Designing a minibinder for a Cellulomonas deaminase

The target, 2-iminobutanoate/2-iminopropanoate deaminase from Cellulomonas: MPDVLRIPTPHSYSAAVAAGDLVFLGLHRGFGETFDAQLHDALRQVGATLEQCGAHLHDLVKVQVWLADVADLPAMEHAFVEHFPADGFPARMTATTQFWDADCRVMVEGVAYRGQGRP

The starting binder, 87 residues long: GNAEYFTVEFEGETYWAVAQWNPVLDRVVATVDPGDRELSEAEQEELADVVFEAVRERFGDDAADNAEVILYSMYRSPANPTFRRDR

Here is the predicted structure of the unmutated complex.
């Protein structure tokens, strides 16, 4: 495995950069007509990106959640209960921001640790 | 692996893409941005097919036959689908 593995996008950023045991996620958003659908899809895509780095969703140690509307915060918190075991929640910060796409309600980035599965 | 950045043409538009050998998945993974166009499911499959052929030109037949193509849009619905060939 290279010391640094970059999972590229066609844009000027990587979907993830794996550096040693750490995987740094770039921008991830999901799609759907509801907040719940968008967040579920964003976490699914995070999982898919992590697999490209040899990691899994539950290897997240840090997440940053960006919301278009603070009113979605309770739904976001509930979705995390559904996706992570009670003793496995990543460190999390949630903030609001303005997205370019008016349909986008949530984006996710974070850091995963893949050291347990590496030689 | 280095990433290869390229464009493809589809329905009179130019799309930006990138492909690389992924040593974890043991295959080429390509990502194309359909931009702000709203593509039907059939059009998404057709764009993916164009990208698969671009992968074939750059990485060869075996790579393309085992490749994964991701449509990655930041601008609109529908969801970013993943297309994979299993050979």
């Amino acid at each position: 495995m290279p010391d640094v593995l970059r999972i590229p996008t066609p844009h000027s950023y990587s979907a993830a950069v794996a550096a040693g045991d750490l995987v740094f996620l770039g921008l991830h958003r999901g799609f759907g007509e509801t907040f719940d659908a968008q967040l579920h899809d964003a976490l699914r895509q995070v999982g898919a990106t992590l697999e490209q780095c040899g990691a899994h969703l539950h290897d997240l140690v840090k997440v940053q959640v960006w919301l278009a509307d603070v009113a979605d915060l309770p739904a976001m918190e509930h979705a995390f209960v559904e996706h992570f075991p009670a003793d496995g929640f990543p460190a999390r910060m949630t903030a609001t921001t303005q997205f370019w796409d008016a349909d986008c309600r949530v984006m996710v980035e974070g850091v995963a640790y893949r050291g347990q599965g590496r030689p | 692996g280095n990433a290869e950045y390229f464009t493809v043409e589809f329905e009179g538009e130019t799309y930006w893409a990138v492909a690389q050998w992924n040593p974890v998945l043991d295959r080429v993974v390509a990502t194309v941005d359909p931009g702000d166009r709203e593509l039907s499911e059939a059009e998404q499959e057709e764009l993916a097919d164009v990208v698969f052929e671009a992968v074939r030109e750059r990485f060869g037949d075996d790579a393309a036959d085992n490749a994964e193509v991701i449509l990655y849009s930041m601008y609109r619905s529908p969801a970013n689908p993943t297309f994979r060939r299993d050979r």

The binder's second and third strands lie against the target's Arg6 to Pro10. Its loop from Asn22 to Leu25 meets a target helix at Gln52 and Cys53, while its Tyr72, Met74 and Tyr75 reach target loops around His11, Tyr13, Arg29 and Trp100. All structures and outcomes here are computed, not measured. Each step changes the baseline, the best binder so far.

1. For binding to the target, is p.Leu25His/p.Ser73Ile/p.Pro78Trp/p.Asn80Val an upgrade or a downgrade? A large predicted downgrade. In the baseline, Leu25 rests on the target's Gln52 and Asn80 on its Gln45, while the binder's Ser73 and Pro78 graze target Phe31. The variant cannot be placed reliably, so its contacts explain nothing.

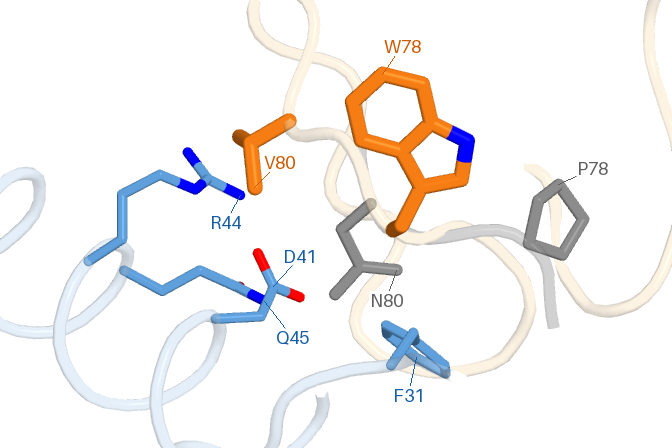
The changes p.Asn80Val/p.Pro78Trp near target Phe31, Arg44 and Gln45, with old side chains gray, new ones orange and target residues blue. The close-ups each come from a single predicted structure, whose polar contacts are dashed; the discussion ignores those that don't recur across predictions.

2. How does p.Met74Ala bind compared with the baseline? About as well, by prediction. This loop methionine packs against the target's His11 and Tyr13 and makes a backbone hydrogen bond to its Arg29. Alanine only brushes the two rings, so those contacts appear dispensable. The baseline keeps methionine.

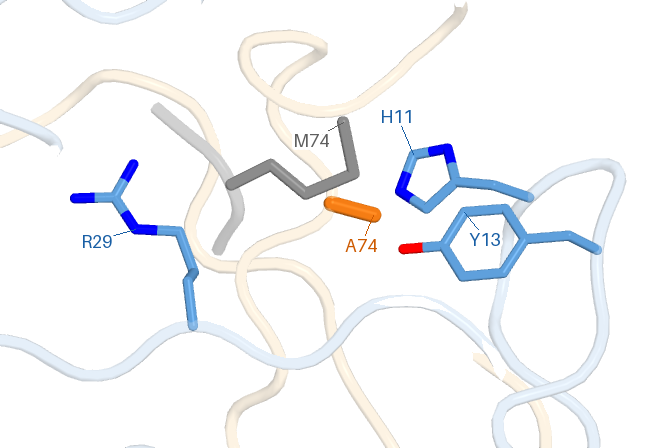
The change p.Met74Ala beside target His11, Tyr13 and Arg29.

3. What does p.Asn80Thr do to affinity? Nothing meaningful is predicted. Packing against the target's Gln45 gives way to a hydrogen bond with it, apparently an even trade between two small polar loop residues. The change is not kept.

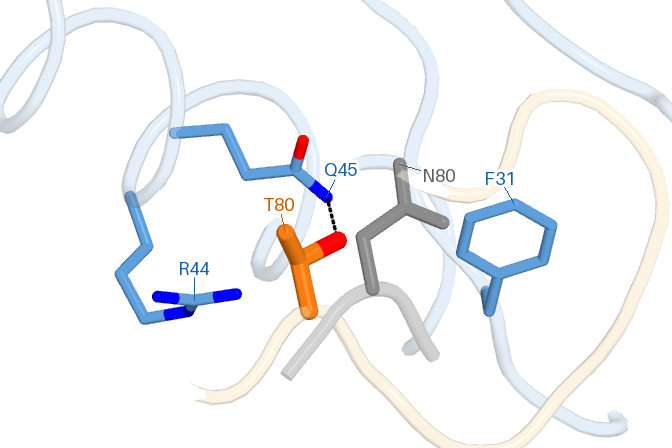
The change p.Asn80Thr near target Arg44 and Gln45.

4. Does p.Val18Leu/p.Val24Ile/p.Met74Asn/p.Asn80Ser hurt or help binding? It is predicted to hurt. The binder's Val18 sits against target Pro8, Thr9 and Pro10, and its Val24 against target Gln52 and Cys53. Larger side chains might crowd these spots, but with two other changes and no dependable model of the complex, the cause stays open.

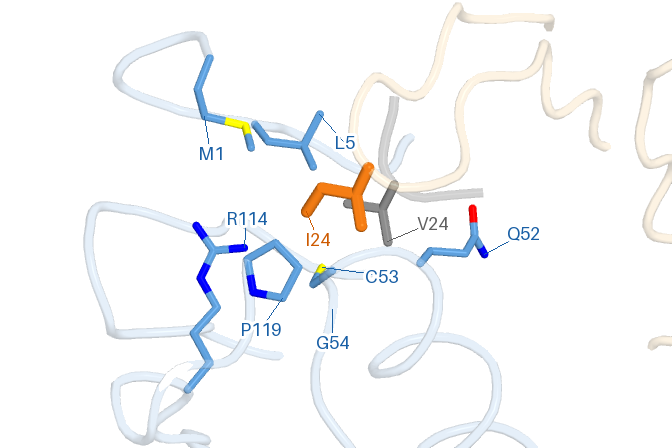
The change p.Val24Ile near target Gln52, Cys53 and Gly54.

5. Is p.Val18Ala/p.Gln20Glu/p.Asn22Ser/p.Ala79Lys an upgrade or a downgrade? A steep predicted downgrade, with no trustworthy placement. Three changes fall on the binder's second strand, where Val18 supplies packing and Gln20 and Asn22 hydrogen bond to the target backbone at Arg6 and Gln52, respectively. Disturbing this row is a plausible cause, since the binder's Ala79 hardly meets the target.

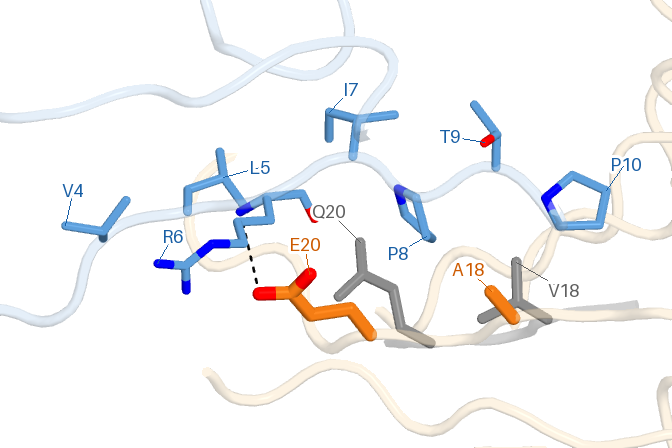
The changes p.Gln20Glu/p.Val18Ala along target Arg6 to Pro10.

6. How does p.Leu25Phe/p.Arg76Tyr/p.Asn80Ala/p.Pro81Ala compare with the baseline? It is predicted to bind more tightly and becomes the new baseline. The binder's Phe25 covers target Glu51 as well as Gln52, and its Val24 gains target Gly54. Binder Tyr76 only skims target Phe31, neither alanine makes a lasting contact, and binder Tyr72 loses its hydrogen bond to the backbone of target Leu27. A flat ring spread over the helix side chains may explain the gain, though no change is tested alone.

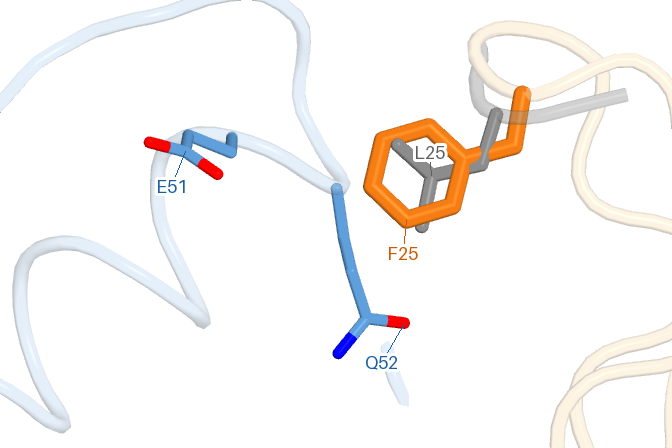
The change p.Leu25Phe against target Glu51 and Gln52.

7. What does p.Gln20Met/p.Phe25Tyr/p.Val29Ala/p.Tyr72Asn do to affinity? Predicted affinity falls sharply. Methionine cannot donate the hydrogen bond that binder Gln20 offers the target backbone, and the other changes add a hydroxyl at the helix contact and shrink two lightly touching residues. The variant's position is too uncertain to separate these effects.

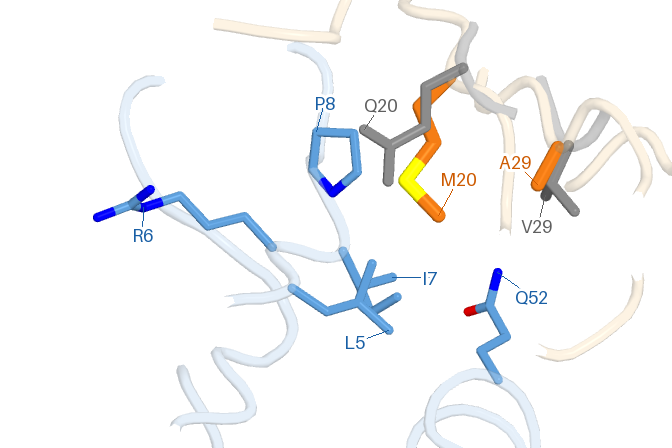
The changes p.Gln20Met/p.Val29Ala near target Arg6, Pro8 and Gln52.

8. Does p.Val24Gln hurt or help? It hurts predicted binding. Glutamine keeps this loop's contacts with target Gln52, Cys53 and Gly54 but loses one with target Met1. A compact nonpolar residue probably suits this helix end better than a long polar one, and valine stays.

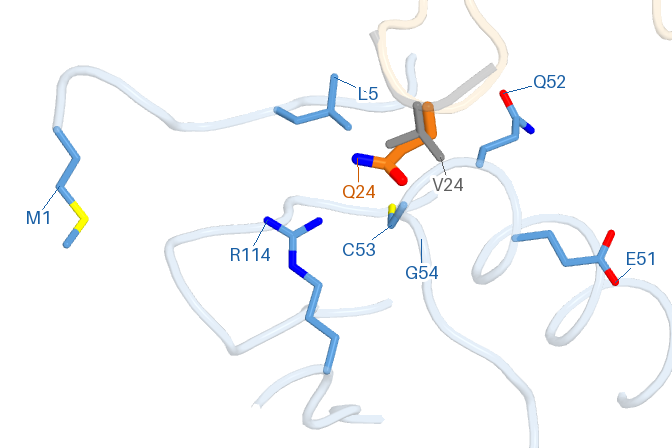
The change p.Val24Gln among target Met1, Gln52, Cys53 and Gly54.

9. Is p.Tyr5Arg an upgrade or a downgrade? Neither; the prediction is a sideways move. On the binder's first strand, tyrosine just reaches target Pro8 and Thr9. Arginine hydrogen bonds to the Thr9 backbone, and binder Tyr72 picks up target Pro10. The cost of pinning a flexible, charged side chain may cancel the gain, and the baseline stands.

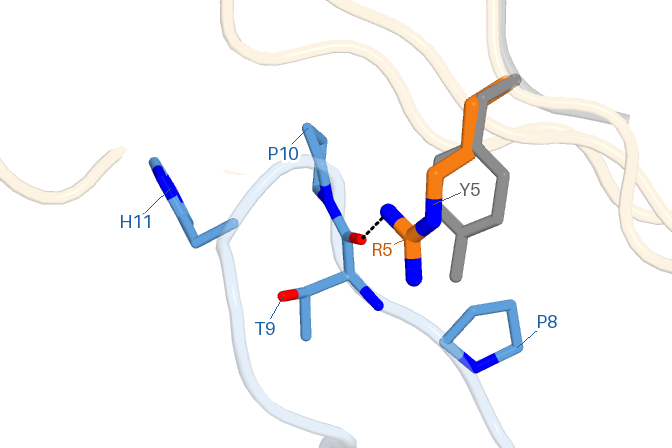
The change p.Tyr5Arg beside target Pro8, Thr9 and Pro10.

10. How does p.Asn2Glu bind relative to the baseline? Much the same, as modelled, and it is not adopted. Neither residue has a stable target contact from this terminal loop. The binder's Asp33 loses its hydrogen bond to target His11, which suggests that bond matters little.

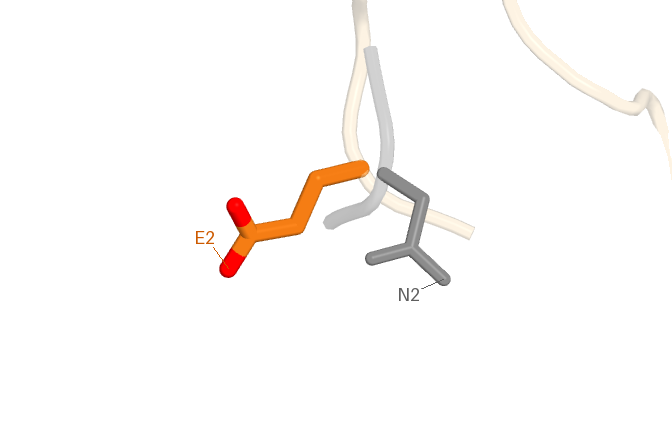
The change p.Asn2Glu, with no target residue near enough to draw.

11. What does p.Gln20Glu alone do to affinity? It lowers predicted affinity greatly. Glutamine hydrogen bonds to the backbone of target Arg6 and packs against target Pro8, whereas glutamate scarcely reaches either. The shapes are alike, but a carboxylate lacks the amide's donor group and would be repelled by a backbone carbonyl. This change could by itself account for step 5.

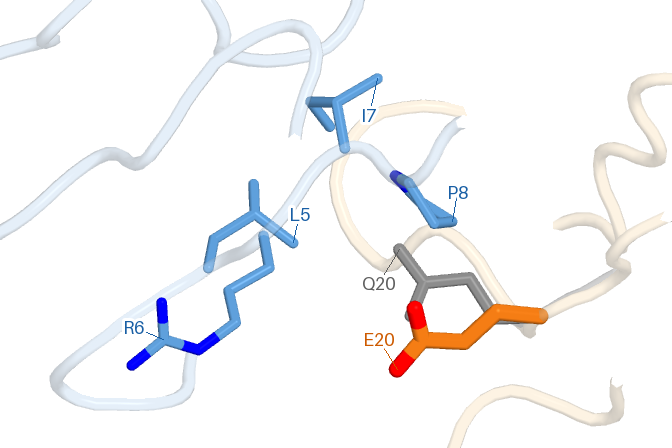
The change p.Gln20Glu facing target Arg6 and Pro8.

12. Does p.Val18Tyr/p.Pro23Trp/p.Thr31Val/p.Asp33Gln hurt or help? It hurts badly in the prediction, leaving no credible binding arrangement. Bulky rings replace binder Val18, on target Pro8 to Pro10, and binder Pro23, on target Pro2 and Leu5. The binder's Thr31 and Asp33 both border target Pro10. Crowding is plausible, but no single change can be blamed.

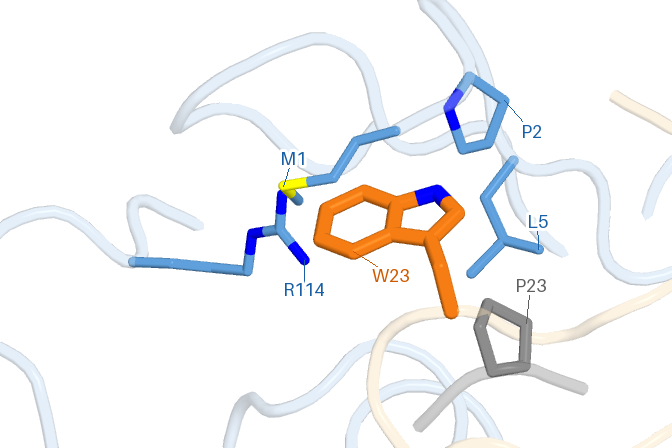
The change p.Pro23Trp near target Pro2 and Leu5.

13. Is p.Ile70Val/p.Tyr75Trp/p.Tyr76Gln/p.Ser77Phe an upgrade or a downgrade? A predicted downgrade. The binder's Trp75 meets target Trp100 as tyrosine did, and its Gln76 makes only glancing contacts. Its Phe77 engages target Phe31 less than serine did, and its Val70 loses a faint touch on target Gln52. The larger rings seem to add no useful packing.

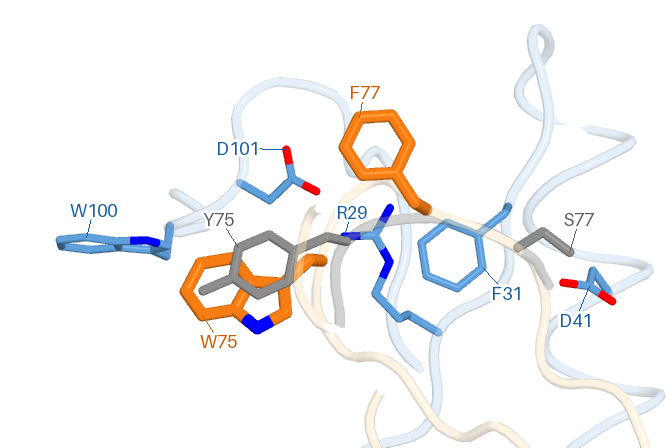
The changes p.Tyr75Trp/p.Ser77Phe near target Phe31 and Trp100.

14. How does p.Val29Arg/p.Val32Leu/p.Ile70Tyr/p.Tyr72Leu compare with the baseline? It is expected to bind far more weakly and has no reliable placement. All four original residues touch the target only lightly. The first three lie in binder strands, where larger replacements could disturb the fold, but the contacts do not settle the cause.

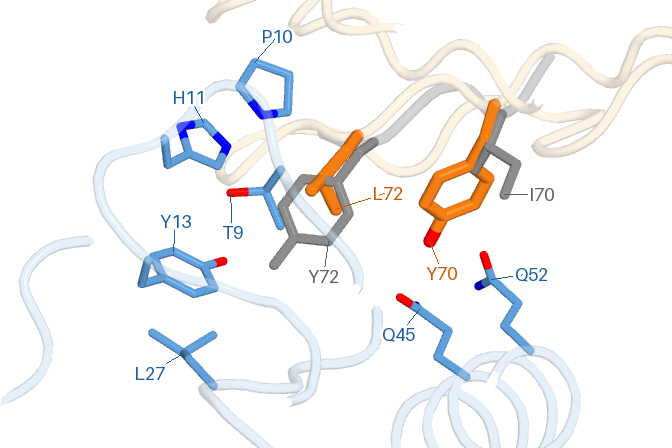
The changes p.Tyr72Leu/p.Ile70Tyr near target Tyr13, Leu27 and Gln52.

15. What does p.Tyr72Trp do to affinity? It raises predicted affinity, and the baseline takes it on. In this loop, tyrosine only grazes target Tyr13 and Leu27. Tryptophan packs against target Thr9, Ala15 and His28 and hydrogen bonds to Tyr13, while binder Ser73 settles onto target Phe31. The indole likely fills space that tyrosine left open while still offering a hydrogen bond donor.

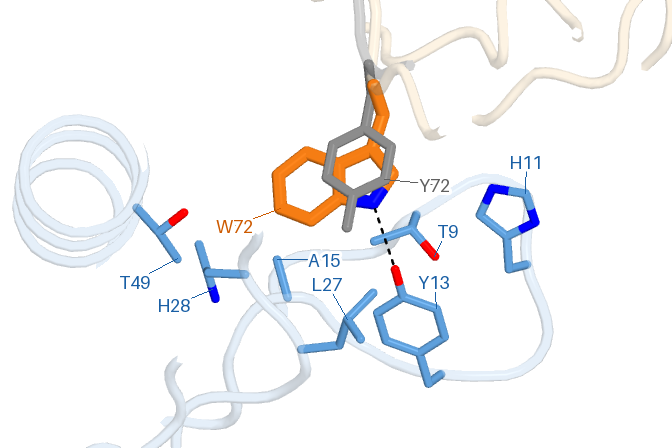
The change p.Tyr72Trp among target Thr9, Tyr13, Ala15 and His28.

16. Does p.Ala81Glu hurt or help? Neither, according to the prediction. Alanine brushes target Arg44, and glutamate brushes Arg44 and Ala48. The opposite charges form no salt bridge from this outlying loop, so proximity alone seems insufficient. Alanine remains.

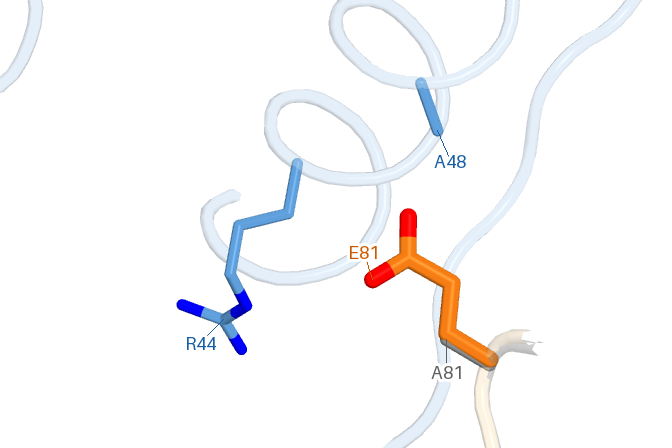
The change p.Ala81Glu near target Arg44 and Ala48.

17. Is p.Ala17Leu/p.Pro23Val/p.Phe25Ser/p.Trp72Leu an upgrade or a downgrade? A major predicted downgrade. The binder's Val23 and Ser25 lose their hold on target Leu5, Glu51 and Gln52, its Leu72 retains only target Thr9, and its Leu17 still just skims target Pro10. The contact of binder Ser73 with target Phe31 and the bond from binder Met74 to target Arg29 also vanish. These losses probably act together.

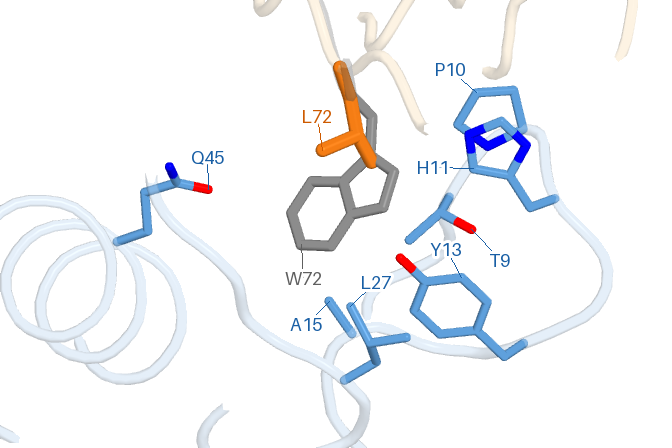
The change p.Trp72Leu near target Thr9, Tyr13 and Ala15.

The best design carries p.Leu25Phe/p.Tyr72Trp/p.Arg76Tyr/p.Asn80Ala/p.Pro81Ala, from steps 6 and 15. It has a confidently modelled interface and is predicted to bind far better than the start.

Its sequence: GNAEYFTVEFEGETYWAVAQWNPVFDRVVATVDPGDRELSEAEQEELADVVFEAVRERFGDDAADNAEVILWSMYYSPAAATFRRDR

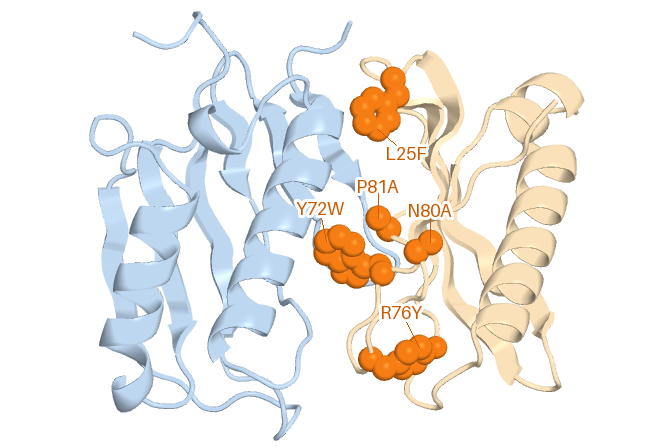
The final complex, with the target pale blue, the binder pale orange and side chains that differ from the start as orange spheres.

For this target, the predictions most clearly favor an amide at binder position 20, where glutamine bonds to the backbone of target Arg6, and a large ring with a donor at 72, where tryptophan fits among target Thr9, Tyr13, Ala15 and His28. They also favor compact, nonpolar valine at binder position 24, against the target's helix end. The binder's Val18, Asn22, Pro23 and Phe25 supply further packing and a backbone hydrogen bond, though they are changed only in groups. Binder positions 2, 5, 74, 80 and 81 tolerate the single changes tried, and a new hydrogen bond at 5 or 80 brings no predicted gain. The predictions argue against a negative charge at 20, a long polar side chain at 24 and, less certainly, added bulk at 18 and 23 or loss of the rings at 25 and 72.